User: A valine in a loop of my target meets a helical minibinder with both its side chain and its backbone. The target is a secretion system C-terminal sorting domain-containing protein from Marivirga lumbricoides.

Target: MNKKCFFIPLVFFFILLSCKEEEVTQDIEAILSEIKVYPNPATEVIYFKLENRLEEAISFEIIDVSGKTELSGQVSFKNSEEQSIEIGHLKGGLYLIYFKLDNAETVKQIIKDDL

Starting binder: QEEEEAEELYERVRRIARRLYRRGRDRSETENALRFLESLRRNREDIKNFRRALRLIQKYFRKLQ

Computed backbone of the complex, before any changes:
Amino acid sequence: MNKKCFFIPLVFFFILLSCKEEEVTQDIEAILSEIKVYPNPATEVIYFKLENRLEEAISFEIIDVSGKTELSGQVSFKNSEEQSIEIGHLKGGLYLIYFKLDNAETVKQIIKDDL
Amino acid sequence: QEEEEAEELYERVRRIARRLYRRGRDRSETENALRFLESLRRNREDIKNFRRALRLIQKYFRKLQ
């Protein structure tokens, strides 16, 4: 009996473990699209809500009508479904909120009231 | 040149937005995005910021389709 027969099951085991990791990355963009942003319009504070328990922090940027990033940071939903961002210092108008994690991206739109 | 490419991108994104508006689904969101797009062009100061914001608006519209 050749010793090569005993190594074949071990190689299959490693291959199967490697294949499972790719499916997790595919879900992240769908998860980001589920982020809720409220209230809209907003005045002093906006909230980001995500019910999914995503382990990694999500980067965000708030972009004004000139294309300038006025505010940026990170939020985590690991231990909380809701995070708050103070925006009272921003001028009234339309804004884009850009969310990113790894290669996944999504964009939301909000209105800021002056008062 | 860089400005001509940005104007071509702007026109493409604008056409998508007007098509979505005529379709009638998500009309208020599409109208606000159109207002953002027009304000973006009017307030353009930096070509790189302009192009980046255009691509972000385009991605936002893909979500509405």

How do they fit together?

Advisor: The binder's second helix lies along that loop, at Val65 and Ser66, and its third crosses the target's strands. All structures and binding outcomes here are model predictions, with no assay behind them. Each variant is compared with the template, the best design so far.

User: What about phenylalanine 36 to isoleucine with leucine 56 to isoleucine? Phe36, in the second helix, touches target Asp64, Val65, Leu94, Tyr95 and Leu96. Leu56, in the third, touches Tyr98 and Val107.

Advisor: This variant is a much poorer predicted binder, with no reliable placement on the target. Losing the broad ring may matter, but the changes cannot be separated.

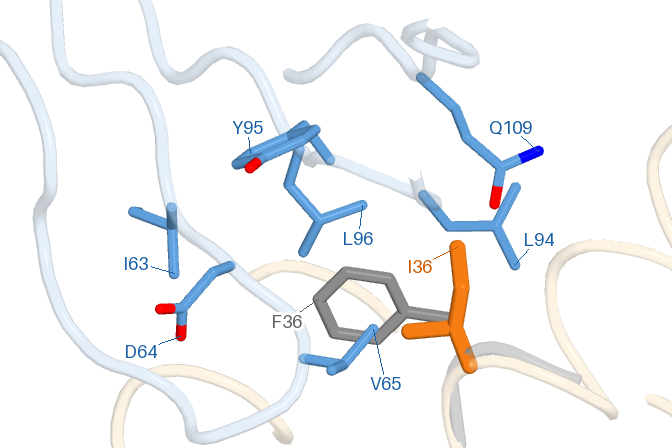
Phenylalanine 36 to isoleucine on the template's pose near Val65, Leu94 and Leu96, with the old side chain gray, the new orange and target residues blue. The close-ups each come from a single predicted structure, whose polar contacts are dashed; the description keeps to bonds found in a majority of the models.

User: And tyrosine 60 to arginine? The third-helix ring lies on target Val107, Lys108 and Gln109.

Advisor: That is computed to be strongly unfavorable, and the pose becomes uncertain. A flexible, charged chain probably covers this strand less well than a flat ring.

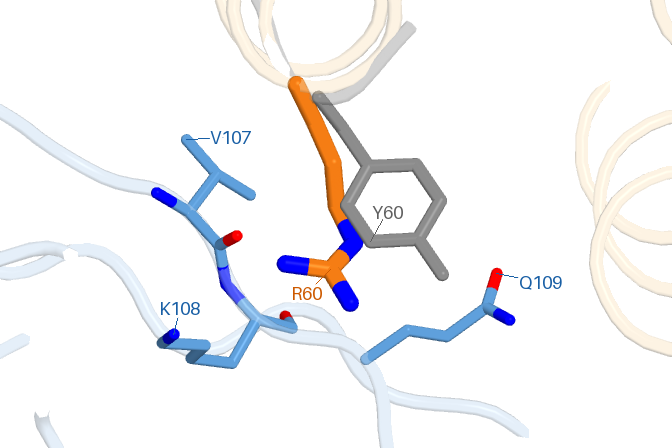
Tyrosine 60 to arginine on the template's pose, beside Val107, Lys108 and Gln109.

User: Binder Ala33, in the second helix, hydrogen-bonds through its backbone to target Gln109. What does alanine 33 to serine do?

Advisor: Predicted binding is about the same, so alanine stays. Serine also bonds to Gln109 and seems small enough to fit.

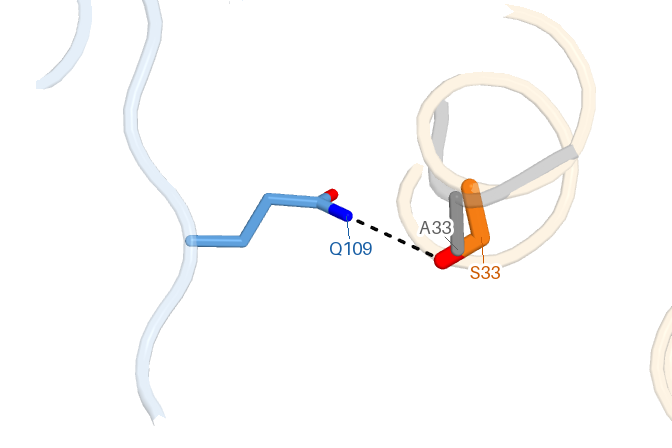
Alanine 33 to serine, beside Gln109.

User: How about alanine 53 to tyrosine? This third-helix alanine only grazes target Gly67 and Leu96.

Advisor: The result is a far poorer predicted binder with no dependable pose. There may be too little room for a ring.

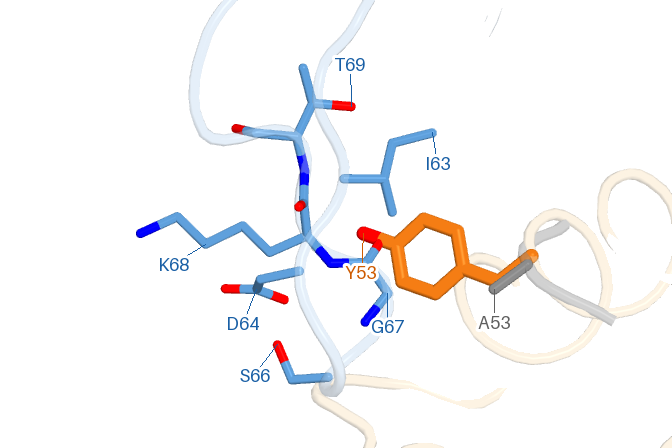
Alanine 53 to tyrosine on the template's pose, near Ile63, Asp64 and Gly67.

User: What of asparagine 49 to aspartate, where the third helix rests on target Gly67?

Advisor: It is computed to be favorable, and Asp49 enters the template. The Gly67 contact is unchanged, so contacts don't explain the gain, though the negative charge might suit nearby target Lys68.

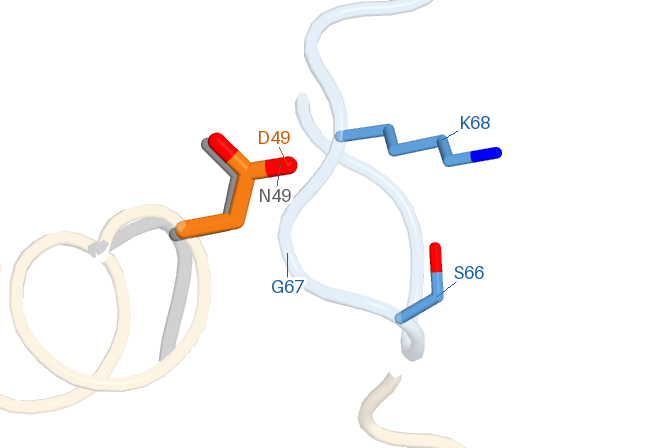
Asparagine 49 to aspartate, beside Ser66, Gly67 and Lys68.

User: What about alanine 33 to isoleucine, at the backbone bond to target Gln109?

Advisor: This is a much poorer predicted binder. Ile33 packs against Gln109 in place of that bond. Binder Ile57 and Lys63 gain contacts, but Asn32 leaves target Leu94, and Leu56 and Lys59 leave Val107, suggesting that the bulk shifts the binder.

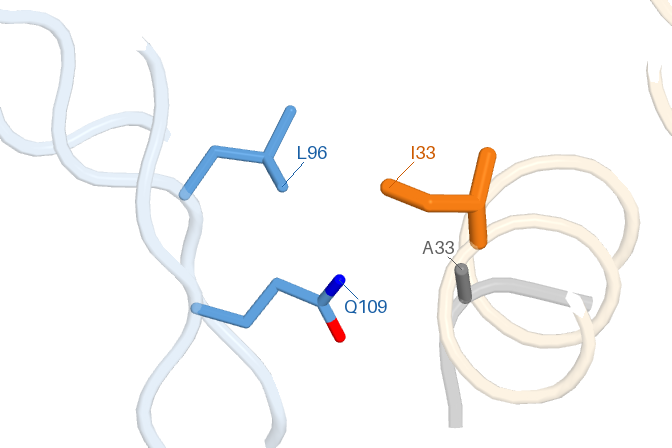
Alanine 33 to isoleucine, with Leu96 and Gln109.

User: And tyrosine 60 to threonine, where the ring spans target Val107 to Gln109?

Advisor: The change is computed to be highly unfavorable. Threonine keeps only Val107, apparently too short to reach Lys108 and Gln109.

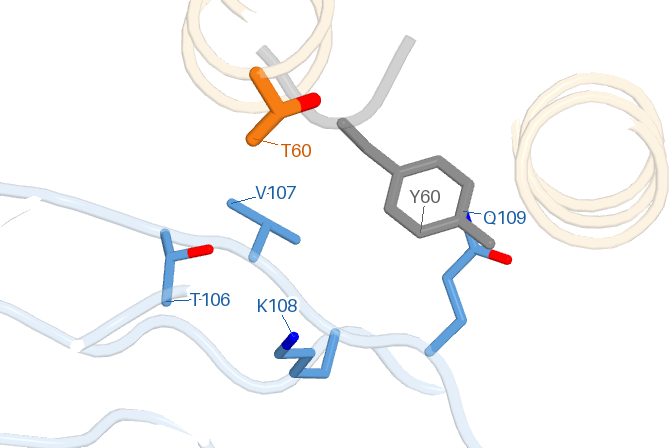
Tyrosine 60 to threonine, beside Val107, Lys108 and Gln109.

User: In the binder's second helix, Glu29 brushes target Gln109 and Asn32 touches Leu94. What about glutamate 29 to aspartate with asparagine 32 to methionine?

Advisor: Together they make a far poorer predicted binder. Asp29 forms a backbone hydrogen bond to Gln109, and Met32 reaches Leu94, Gln109 and Ile111. However, binder Leu40 loses its backbone bond with target Val65, and Lys59 loses Val107. The new contacts may come at the expense of the overall fit.

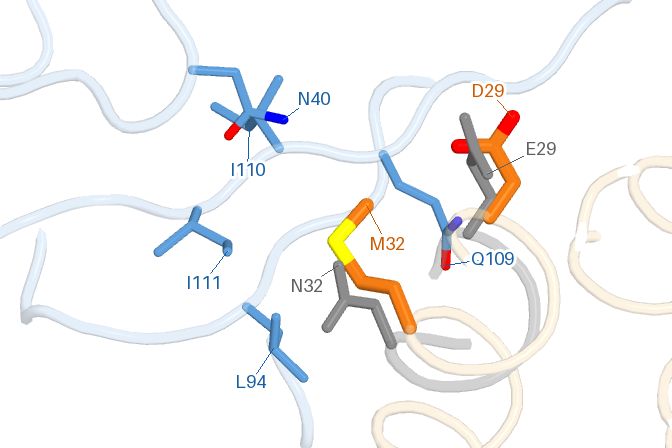
Asparagine 32 to methionine and glutamate 29 to aspartate, near Leu94, Gln109 and Ile111.

User: What does leucine 56 to phenylalanine do, against target Tyr98 and Val107?

Advisor: In this template it is computed to be very unfavorable, leaving no trustworthy pose. The ring may fit badly among its present neighbors.

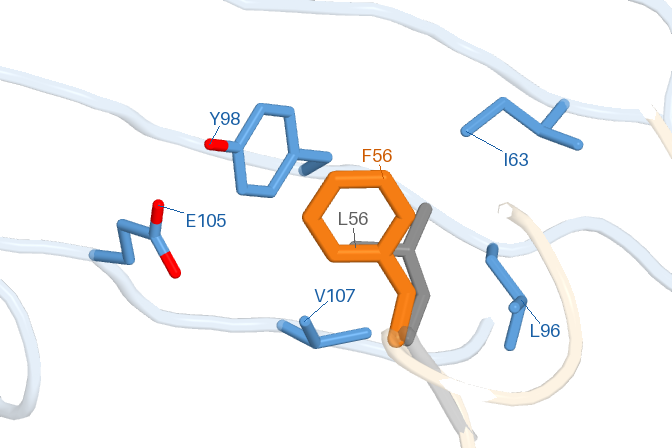
Leucine 56 to phenylalanine on the template's pose, near Ile63, Tyr98 and Val107.

User: And asparagine 43 to alanine? That second-helix asparagine rests on target Ser66.

Advisor: The variant is a much poorer predicted binder and cannot be placed with confidence. Alanine probably lacks the reach or polarity this loop calls for.

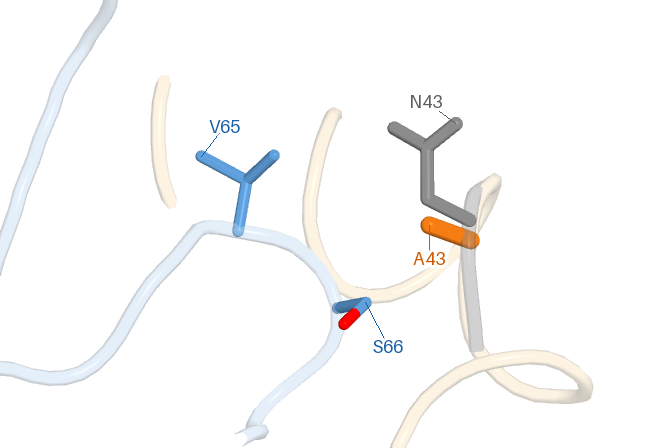
Asparagine 43 to alanine on the template's pose, beside Val65 and Ser66.

User: How does alanine 33 to asparagine fare at the backbone bond to target Gln109?

Advisor: It is computed to be strongly unfavorable. Asn33 bonds to Gln109, and binder Arg35, Ile57 and Lys63 gain contacts, but Leu56 and Lys59 lose target Val107 and Tyr60 loses Lys108. With serine tolerated and isoleucine not, size seems to matter more than polarity.

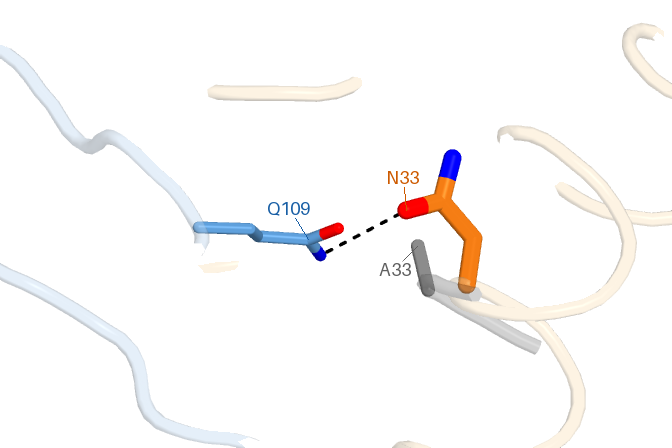
Alanine 33 to asparagine, beside Gln109.

User: What about asparagine 32 to histidine, where the binder touches target Leu94?

Advisor: A far poorer predicted binder results, its pose unresolved. The larger side chain may crowd this edge of the site.

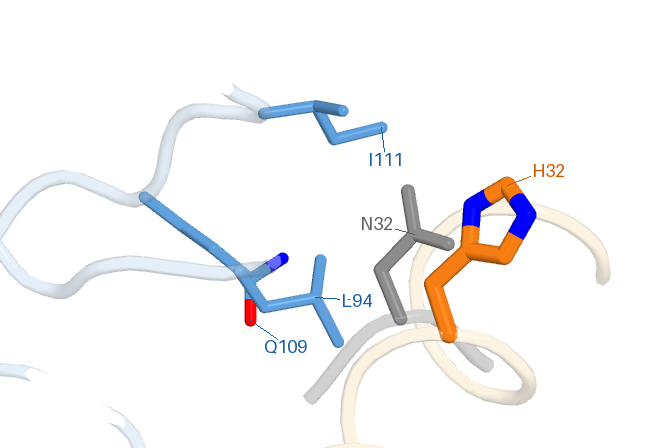
Asparagine 32 to histidine on the template's pose, near Leu94, Gln109 and Ile111.

User: Take serine 39 to isoleucine with tyrosine 60 to leucine. Second-helix Ser39 touches target Val65, and Tyr60 covers Val107 to Gln109.

Advisor: The pair is computed to be highly unfavorable, with no convincing pose. That fits the earlier losses of Tyr60, although Ile39 could also contribute.

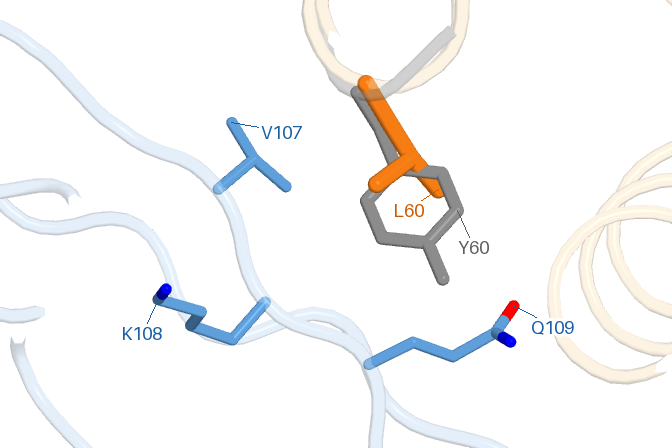
Tyrosine 60 to leucine on the template's pose, beside Val107, Lys108 and Gln109.

User: And lysine 59 to isoleucine? This third-helix lysine packs against target Glu105 and Val107 and forms a salt bridge with Glu105.

Advisor: This is a better predicted binder, so Ile59 is carried forward. It lies along Glu105, Thr106 and Val107, while binder Leu56 gains target Ile63 and binder Lys63 gains Thr106. Nonpolar packing on the strand apparently outweighs the lost salt bridge.

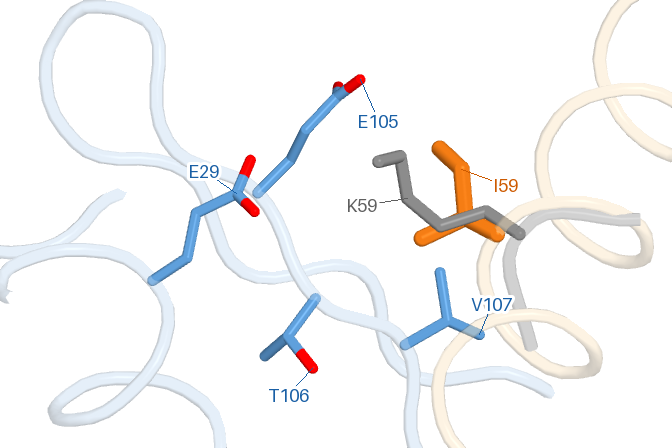
Lysine 59 to isoleucine, beside Glu105, Thr106 and Val107.

User: Third-helix Arg52 forms a salt bridge with target Glu61. What does arginine 52 to lysine do?

Advisor: It is computed to be roughly neutral, and arginine remains. Lysine keeps the charge and the bridge.

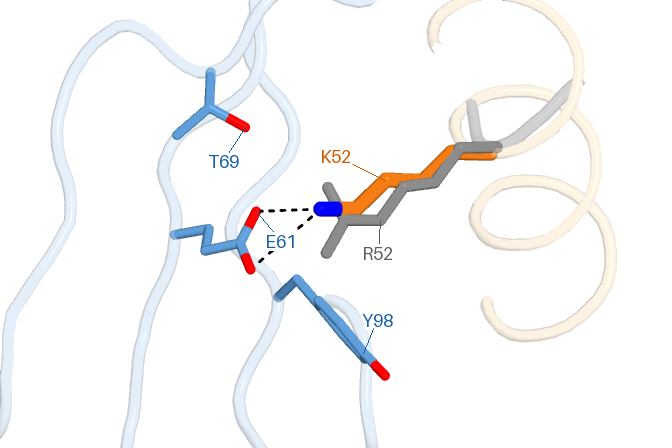
Arginine 52 to lysine, near Glu61, Thr69 and Tyr98.

User: And arginine 52 to phenylalanine, at that same bridge to Glu61?

Advisor: Predicted binding again holds level, leaving the template as it is. Phe52 packs against target Ile63 and Tyr98, and binder Leu56 gains Leu96, which may offset the missing bridge.

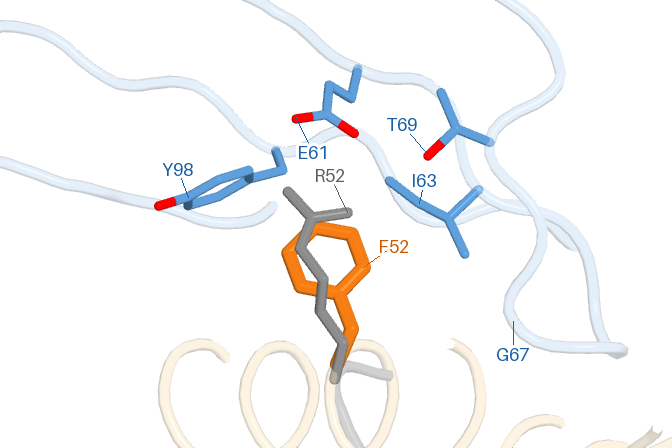
Arginine 52 to phenylalanine, near Glu61, Ile63 and Tyr98.

User: What about isoleucine 57 to leucine with lysine 63 to glutamine, in the third helix? Ile57 scarcely reaches target Leu96. Lys63 touches target Thr106 and forms a salt bridge with the target's Glu29.

Advisor: The combination is computed to be favorable, and both join the template. Leu57 packs against Leu96, while Gln63 trades the bridge for hydrogen bonds to Thr106 and the backbone of Val107. Either could account for the gain.

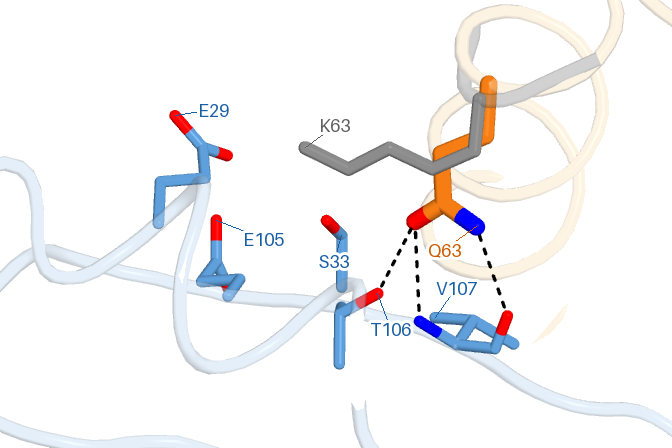
Lysine 63 to glutamine, near target Glu29, Thr106 and Val107.

User: And arginine 52 to lysine with leucine 56 to phenylalanine? Arg52 pairs with target Glu61, and Leu56 now touches Ile63, Tyr98 and Val107.

Advisor: It is a comparable predicted binder, so neither change is kept. Lys52 holds the bridge and bonds to Thr69, and Phe56 adds Glu61 to leucine's contacts. Binder Phe36 gains target Ile63, and Ile59 gains Tyr98. Phe56 fared badly earlier, so its fit seems to depend on Lys52, the intervening changes, or both.

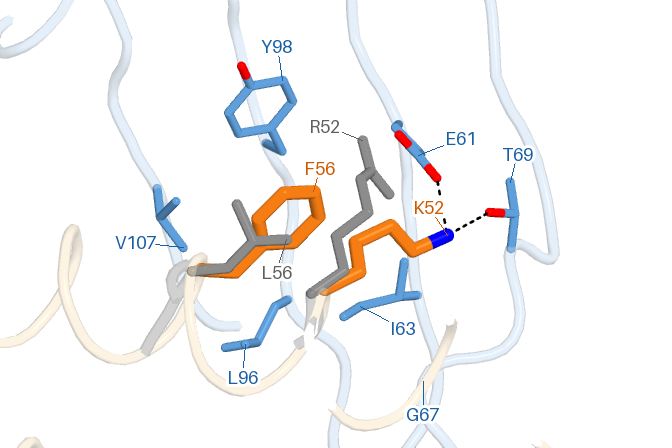
Leucine 56 to phenylalanine and arginine 52 to lysine, near Glu61, Ile63, Thr69 and Tyr98.

User: Which design is best overall?

Advisor: The one carrying Asp49, Leu57, Ile59 and Gln63 is a far better predicted binder than the start, with a confidently modelled interface.

Final binder: QEEEEAEELYERVRRIARRLYRRGRDRSETENALRFLESLRRNREDIKDFRRALRLLQIYFRQLQ

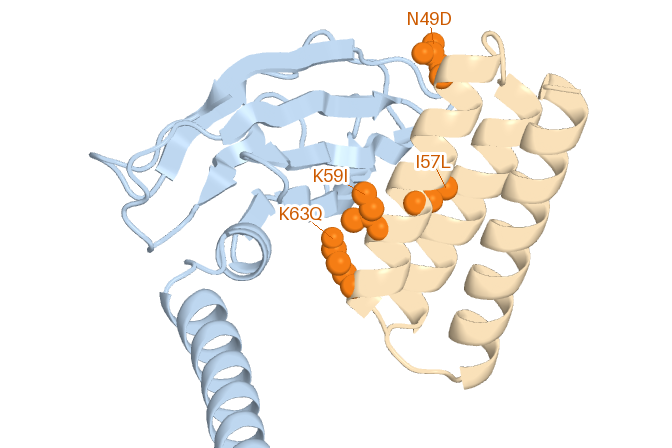
The final complex, with the target pale blue, the binder pale orange and side chains that differ from the start as orange spheres.

User: What does this target want from a binder?

Advisor: The predictions favor nonpolar cover for its strands: Tyr60 across target Val107 to Gln109, Ile59 along Glu105 to Val107, and Leu56 on Ile63, Tyr98 and Val107. Phe36 spans target Val65 and Leu94 to Leu96, though it is never changed alone. At the target's loop, they favor Asn43 by Ser66 and Asp49 by Gly67, with Leu40 keeping its backbone bond to Val65. Leu57 on target Leu96 and Gln63 bonding to the strand are favored as a pair.

Binder position 52 accepts a positive charge or an aromatic ring, and salt bridges at 52, 59 and 63 appear replaceable. The predictions argue against removing the ring at 60, shortening Asn43, or adding bulk at 32, 53 or 33, where only alanine and serine fare well.